# A helical minibinder against a metal-dependent phosphohydrolase

The starting design was a 64-residue minibinder that laid two helices against a largely helical surface of a metal-dependent phosphohydrolase from Negativicutes. All structures and binding outcomes described here were computed, and none was tested by experiment.

Target sequence: MDKLVLAYEVAKKFHAGQKDRAGKDYIYHVKFVSDQVLPLGEEYALVGMLHDTLEDTAMDRGTLEQLFGKTVADAVALLTHDKKVPYLDYVRQIKESGNPYAIAVKKADLRNNMDLTRLPEVTEKDRKRVEKYRKAYGILSEEQ

Starting design: MTAEELRDLIKTLKDLIMALEKEARRGGASPELEEQIEILKEQIDKTLDEFVKVKKKEFRERRQ

Modelled complex:
């Protein structure tokens, strides 16, 4: 079984019952992010598929490393937001890591989250959140 | 089975399925080989279900 097929099945089972802000099954969000980065290589797509598993599920870093390797586990760990850290500081930590997998996946994730056309109704809270995401995307796009 | 035993089984089944799929591509598929692959895919799916259950239980216990 291909690693990306296994990653999809793992993500699907660990995200089971979770919905995105548009009310769709969360697996479709992580699959979309994975598909966006797949042209960069298999490990990018693995990170995209698994990028929210440490944050939003009972998944652990040891399992990610043993099933998908250290590169994938390290990148997913970088993408995991410790809620005690302000969001833009967390994004700066990703940028400063220099990890190409985490940076590419976070940029794809932000592009998807900034798409207001996915929402049934756009509120002022949604617009403020998108403004925060534009700032985050700018941080990740800076020259190093 | 423990979380670690289930995880090791998932790795073994993934590698075995991959090896059989490669054999089918090189020698051409047969009904028997395709049935073996399907049985193993069903087994890995059930093993993943159990693994998720075990991990969710461990996660809840750590939060207490």
């Amino acid at each position: 079984m291909d690693k990306l097929v296994l990653a999809y099945e793992v993500a699907k089972k660990f995200h089971a019952g979770q919905k995105d802000r548009a009310g769709k099954d969360y697996i479709y969000h992580v699959k979309f992010v994975s598909d966006q980065v797949l042209p960069l290589g298999e490990e990018y797509a693995l990170v995209g598929m698994l990028h929210d598993t440490l944050e939003d599920t009972a998944m652990d870093r040891g399992t990610l490393e043993q099933l998908f390797g250290k590169t994938v586990a390290d990148a997913v760990a970088l993408l995991t937001h410790d809620k005690k850290v302000p969001y833009l500081d967390y994004v700066r930590q990703i940028k400063e890591s220099g990890n190409p997998y985490a940076i590419a996946v976070k940029k794809a994730d932000l592009r998807n989250n900034m798409d207001l056309t996915r929402l049934p109704e756009v509120t002022e809270k949604d617009r403020k959140r998108v403004e925060k995401y534009r700032k985050a995307y700018g941080i990740l796009s800076e020259e190093q | 089975m423990t979380a670690e035993e289930l995880r090791d089984l998932i790795k073994t089944l993934k590698d075995l399925i991959m090896a059989l799929e490669k054999e089918a591509r090189r020698g051409g598929a047969s009904p028997e080989l395709e049935e073996q692959i399907e049985i193993l895919k069903e087994q890995i799916d059930k093993t993943l279900d159990e693994f998720v259950k075990v991990k969710k239980k461990e996660f809840r216990e750590r939060r207490q």

On the binder's first helix, R7 and K11 lay against the target's T63, Q66 and L67, while I10, K14, I17 and M18 gathered around its M1 and L6. On the second helix, I44 touched target M1, D45 and D49 formed salt bridges with target K13, and L48, F51 and V52 covered the target's K13 and F14. Further along, binder K55 and F59 reached the target loop carrying A58 and D60.

## 1. R7N and K14R

Binder R7 had hydrogen-bonded to target T63 and Q66 and touched L67. Binder K14 had rested on target M1 and L6, with a backbone hydrogen bond to M1. Predicted binding after R7N and K14R was on par with that of the starting design, which was retained.

N7 kept the bond to target Q66 but lost T63. R14 preserved the lysine's contacts and added a hydrogen bond to the backbone of target L67. Either both changes mattered little or they offset each other.

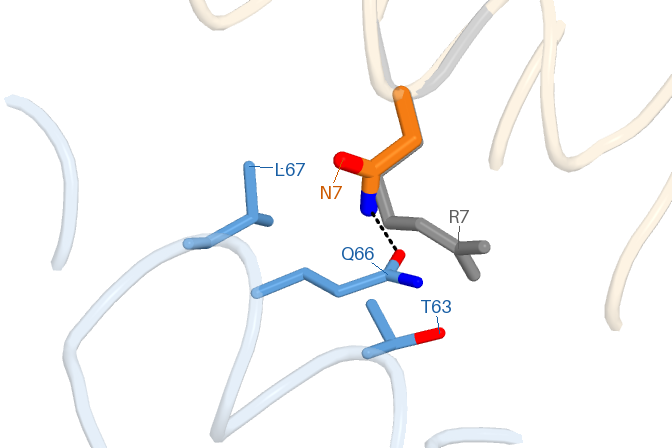
R7N beside target T63, Q66 and L67, with the old side chain in gray, the new one in orange and the target's residues in blue. Here and below, any dashes link polar atoms that lie close in one sampled model; the text goes by what most predictions agree on, which may be fewer bonds.

## 2. F59I

The next variant carried F59I, replacing a ring that had lain against target A58. Relative to the starting design, its predicted affinity was greatly lowered, and the mutation was dropped.

The binder could no longer be placed reliably on the target. A shorter, branched side chain may have been unable to reach across to the loop.

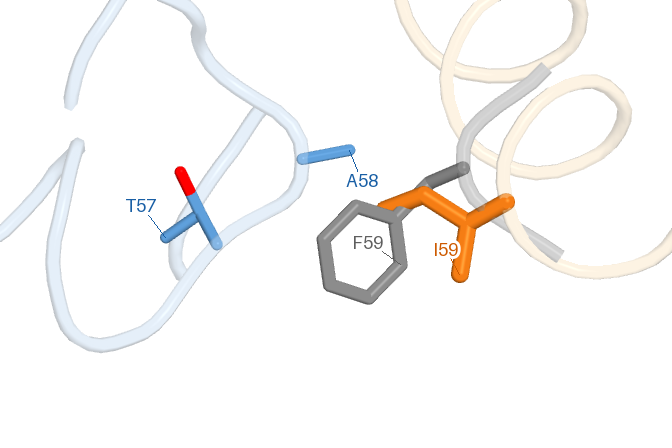
F59I beside target T57 and A58.

## 3. M18Q and I44R

Binder M18 and I44 had both leaned on target M1. Introduced together, M18Q and I44R gave a computed affinity that was severely compromised, and neither was kept.

Q18 only grazed target K3, and R44 lay on target L6. Binder I10 lost L6, while binder R7 exchanged its hydrogen bond to target T63 for a salt bridge with D60. Polar replacements probably made a poorer surround for the target's methionine, though their separate effects were unresolved.

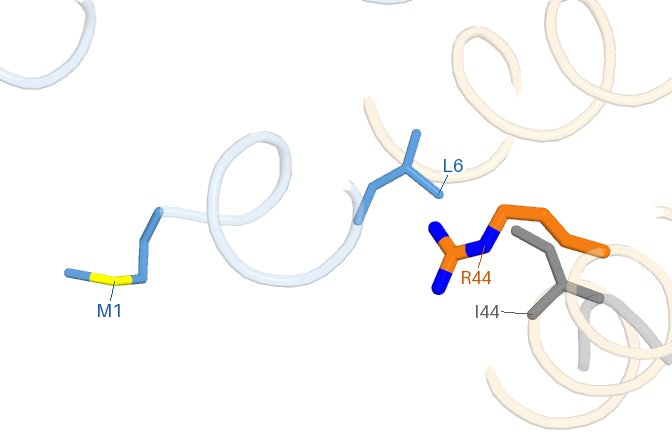
I44R beside target M1 and L6.

## 4. I17Y

Binder I17 had also touched target M1. The mutation modeled here was I17Y, which appeared to impair binding greatly and was discarded.

Y17 made only glancing contact with target D2. Despite some gains elsewhere, binder K14 lost its backbone bond to target M1, and binder I10 lost target L6. The large ring may have disturbed the fit around the target's N-terminus.

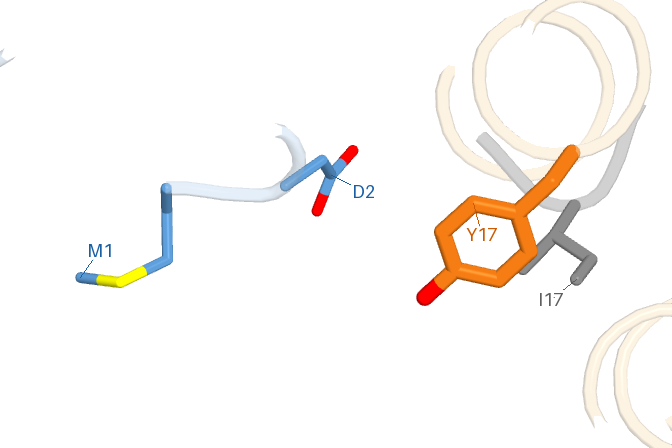
I17Y beside target M1 and D2.

## 5. I10V and F51W

Binder I10 had contacted target L6, and binder F51 had sat against target F14 and T63. Predicted binding after I10V and F51W was far worse than that of the starting design, which remained in place.

No dependable arrangement of the complex emerged. Valine may have left a gap, or tryptophan may have crowded its site, but this variant could not separate the two.

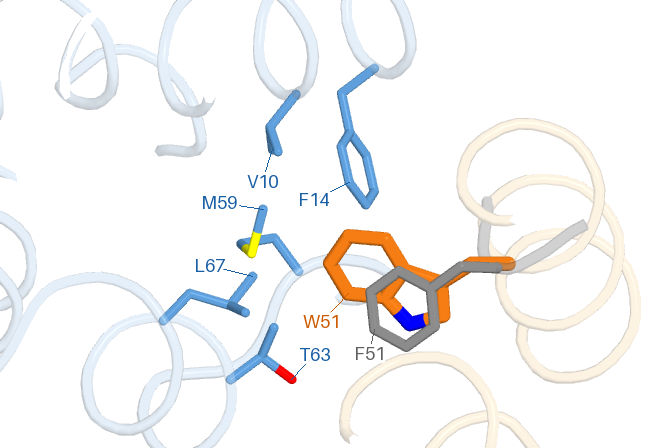
F51W among target V10, F14, M59, T63 and L67.

## 6. M18E and K55L

This variant combined M18E with K55L. Binder M18 had touched target M1, while binder K55 had lain along target F14 and formed a salt bridge with D60. Relative to the starting design, expected affinity was sharply lowered, and the pair was set aside.

The modeled binding position was too uncertain to assign contacts. A charge beside target M1 and a shorter, branched side chain beside target F14 were both plausible causes.

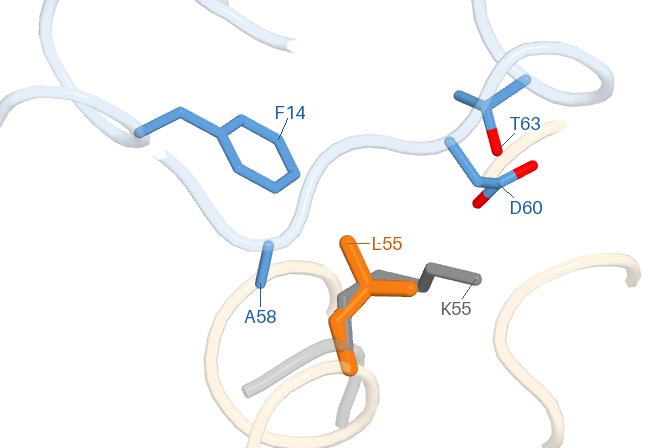
K55L near target F14, A58, D60 and T63, with the variant laid onto the earlier design's pose.

## 7. K41L and K55W

Binder K41 had scarcely reached target M1, whereas K55 had spanned target F14 and D60. Introduced into the binder, K41L and K55W gave a predicted affinity that was badly compromised, and neither was carried forward.

Again the binder found no well-defined position. A bulky indole might have fitted poorly where a slender chain had lain, although K41L could also have contributed.

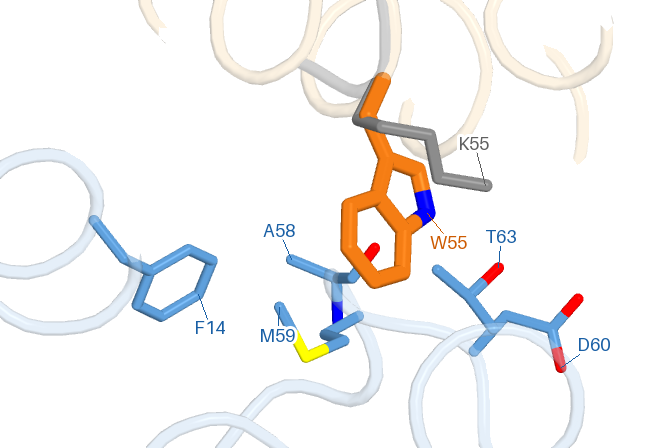
K55W near target F14, A58, M59, D60 and T63.

## 8. R7P and F59K

Binder R7 had engaged target T63, Q66 and L67, and binder F59 had covered target A58. Modeled together, R7P and F59K appeared to leave binding essentially unaffected. The starting design stayed the best design so far.

P7 touched only target Q66, without the arginine's hydrogen bonds, while binder K11 gained a bond to the Q66 backbone. K59 still lay on target A58 and also hydrogen-bonded to the backbone of T57. Set beside F59I, this suggested that reach mattered more than aromaticity at binder position 59.

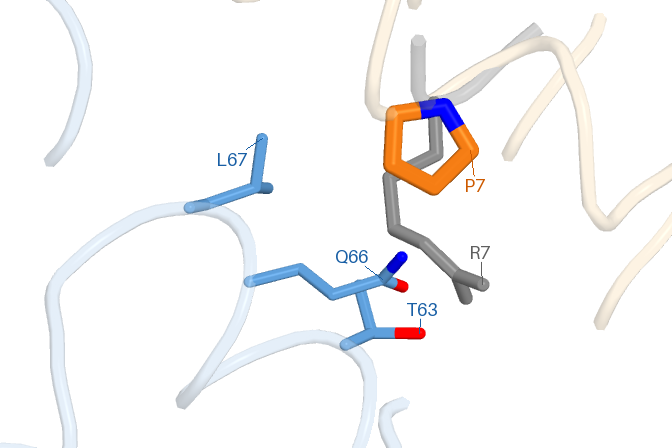
R7P beside target T63, Q66 and L67.

## 9. K55M and K56R

Binder K55 had contacted target F14 and D60, while its neighbor K56 had only brushed target A58. Predicted binding after K55M and K56R was better than that of the starting design, and this variant became the best design so far.

M55 gave up the salt bridge but nestled among target F14, A58, M59 and D60. R56 touched target A58 and hydrogen-bonded to the backbone of F14 and A16. A flexible, unbranched methionine can follow an uneven surface, and arginine can donate hydrogen bonds to several carbonyls at once. Either or both may have produced the gain.

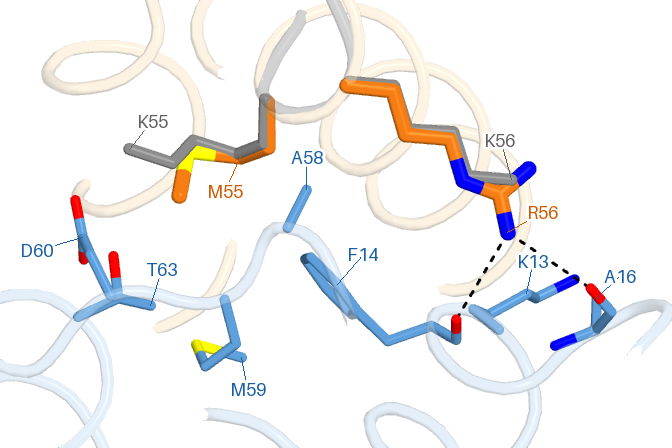
K55M and K56R among target K13, F14, A16, A58, M59, D60 and T63.

## 10. I10Y

Next came I10Y, at a binder residue that now touched target L6 and L67. Relative to the best design so far, predicted affinity was greatly lowered, so isoleucine stayed.

The prediction gave no trustworthy placement. The space beside these target leucines probably suited a compact aliphatic group better than a long ring with a polar tip.

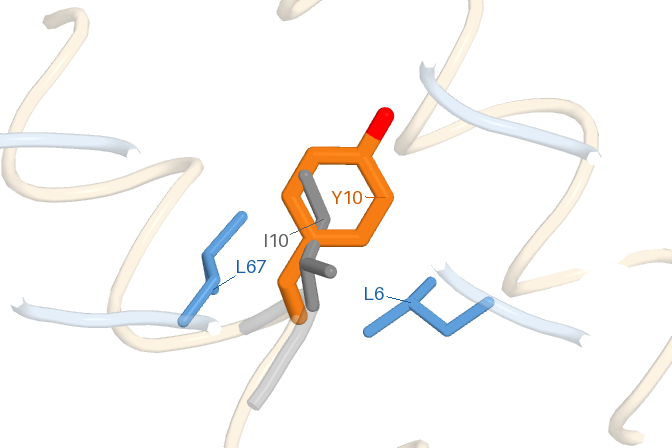
I10Y near target L6 and L67, with the variant laid onto the earlier design's pose.

## 11. F51A

Binder F51 had pressed against target F14 and T63. Introduced alone, F51A gave a computed affinity that was severely compromised, and it was rejected.

No convincing bound arrangement remained. Cutting the ring back to a methyl group presumably removed nonpolar packing that helped seat the second helix.

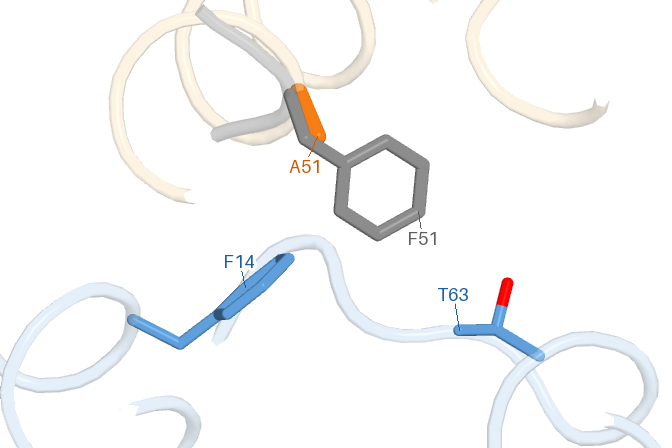
F51A near target F14 and T63, with the variant laid onto the earlier design's pose.

## 12. I10W and E21Q

Binder I10 had rested on target L6 and L67, and binder E21 had lightly touched target M1 and D2. The pair modeled here, I10W and E21Q, appeared to impair binding severely and was not retained.

W10 lay against target D2, V5 and L6, and Q21 had no consistent partner. Binder K14 and I17 both lost target M1. As with tyrosine, a large ring at position 10 may have displaced the first helix, although a role for E21Q could not be excluded.

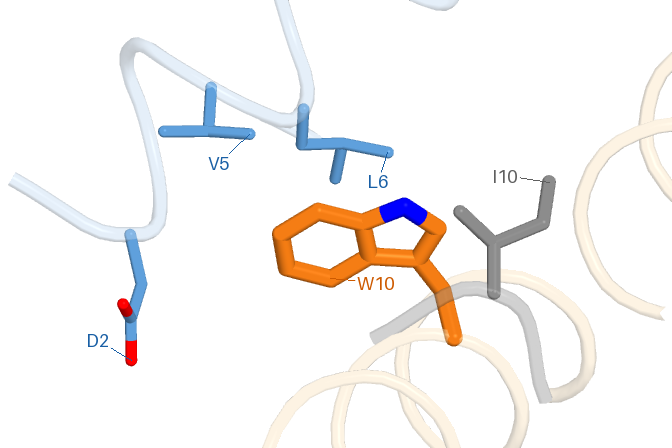
I10W near target D2, V5 and L6, with the old binder laid onto the new pose.

## 13. K14Q

Binder K14 had lain on target M1 and L6, its backbone bonded to that of M1. Predicted binding after K14Q was better than that of the best design so far, and the mutation was carried forward with K55M and K56R.

Q14 touched the same target residues and hydrogen-bonded to the M1 backbone, as binder E21 now did too. Binder L48 gained target V10, and R56 bonded to the backbone of target K13, although binder I10 and M18 lost contacts. A neutral amide may have suited the target's N-terminus better than a positive charge, which would also fit the lack of gain in the variant containing K14R.

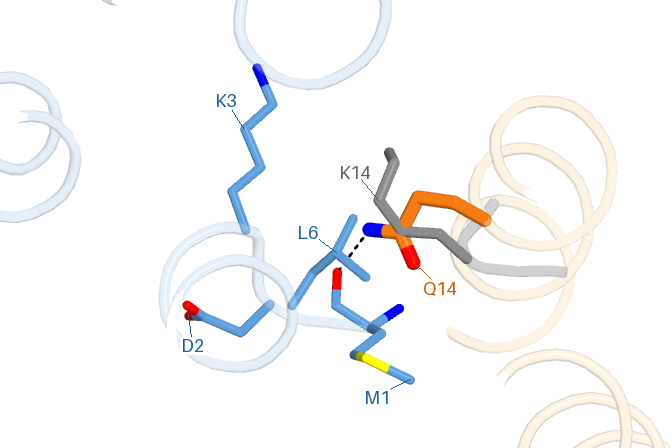
K14Q beside target M1, D2, K3 and L6.

## 14. I44F

The mutation I44F enlarged a binder residue that by now only skimmed target M1 and L6. Relative to the best design so far, expected affinity was sharply lowered, and isoleucine was kept.

F44 made fuller contact with both residues, and binder L48 and D49 gained packing, while R56 lost its bond to the backbone of target K13. These contacts did not explain so large a decline.

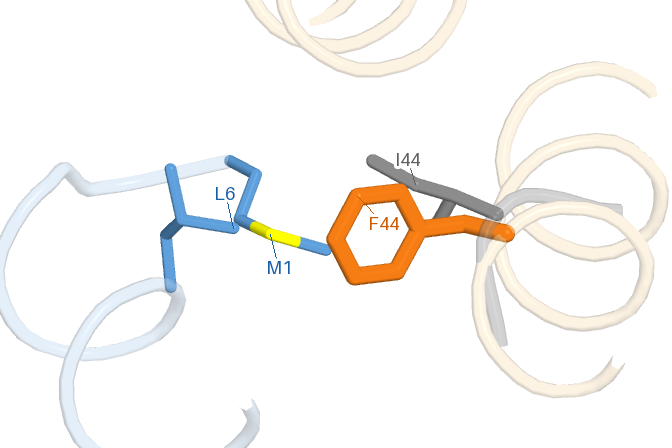
I44F beside target M1 and L6.

## 15. L20A

Binder L20 had made no lasting contact with the target. Introduced into the binder, L20A gave a predicted affinity that was roughly conserved, and the best design so far was left unchanged.

A20 likewise stayed clear of the target, and contacts elsewhere showed a mixture of gains and losses. The position probably tolerated the change because it lay outside the interface.

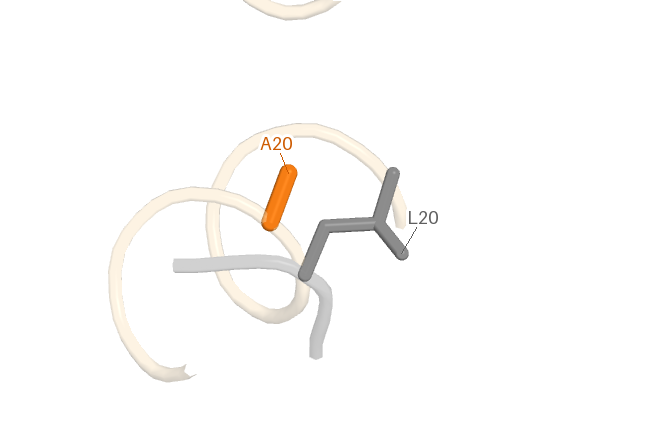
L20A, with no target residue close enough to be drawn.

## 16. Q14L and M55I

Binder Q14 had touched target M1 and L6 and bonded to the M1 backbone. Binder M55 had contacted target F14, A58, M59 and D60. Modeled together, Q14L and M55I appeared to impair binding greatly, and both were discarded.

L14 kept the packing but lost the hydrogen bond, while I55 reached only target A58. Either loss could have been responsible. The reduced contact at position 55 suggested that hydrophobicity was insufficient without a long, flexible chain.

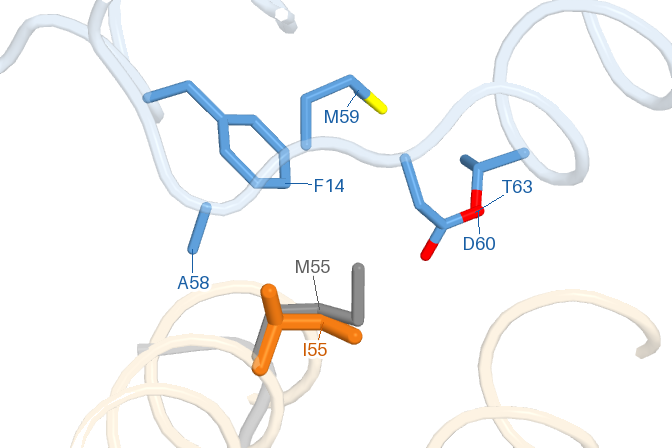
M55I near target F14, A58, M59, D60 and T63.

## The final design and what the target favored

The best design overall carried K14Q, K55M and K56R. It was predicted to bind better than the starting design, and its interface was modeled with confidence.

Final design: MTAEELRDLIKTLQDLIMALEKEARRGGASPELEEQIEILKEQIDKTLDEFVKVMRKEFRERRQ

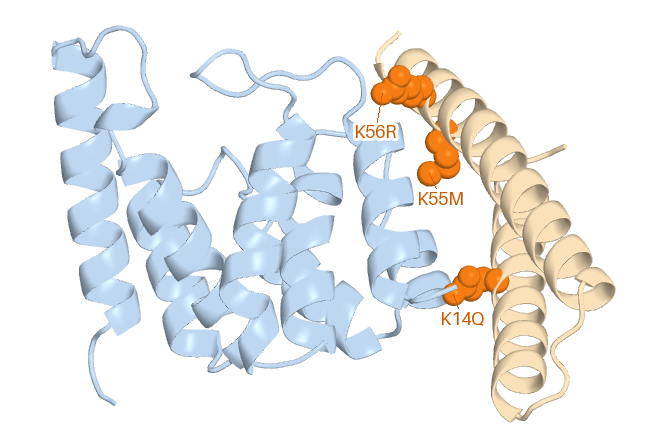
The final complex, with the target in pale blue, the binder in pale orange and the side chains that differ from the start as orange spheres.

On the binder's second helix, the predictions favored phenylalanine at 51 against target F14 and T63. Nearby, binder L48, V52, D45 and D49 surrounded target K13, though these were never varied. Methionine at 55 and arginine at 56 were favored as a pair, the first fitting between target F14 and the A58 loop and the second bonding to the target's backbone. Binder position 59 appeared to need enough reach for target A58, which phenylalanine or lysine supplied.

Around target M1, L6 and L67, the predictions favored isoleucine at binder positions 10, 17 and 44, with a neutral, hydrogen-bonding glutamine at 14. Binder positions 7 and 20 appeared tolerant of change.

The predictions argued most directly against aromatic rings at binder positions 10, 17 and 44, alanine at 51 and isoleucine at 59. Polar residues at 18, arginine at 44, valine at 10, leucine at 14, tryptophan at 51 and branched or bulky residues at 55 were also disfavored, but were seen only alongside other mutations. Overall, the modeled interface favored side chains of matching shape and reach over added hydrophobic bulk.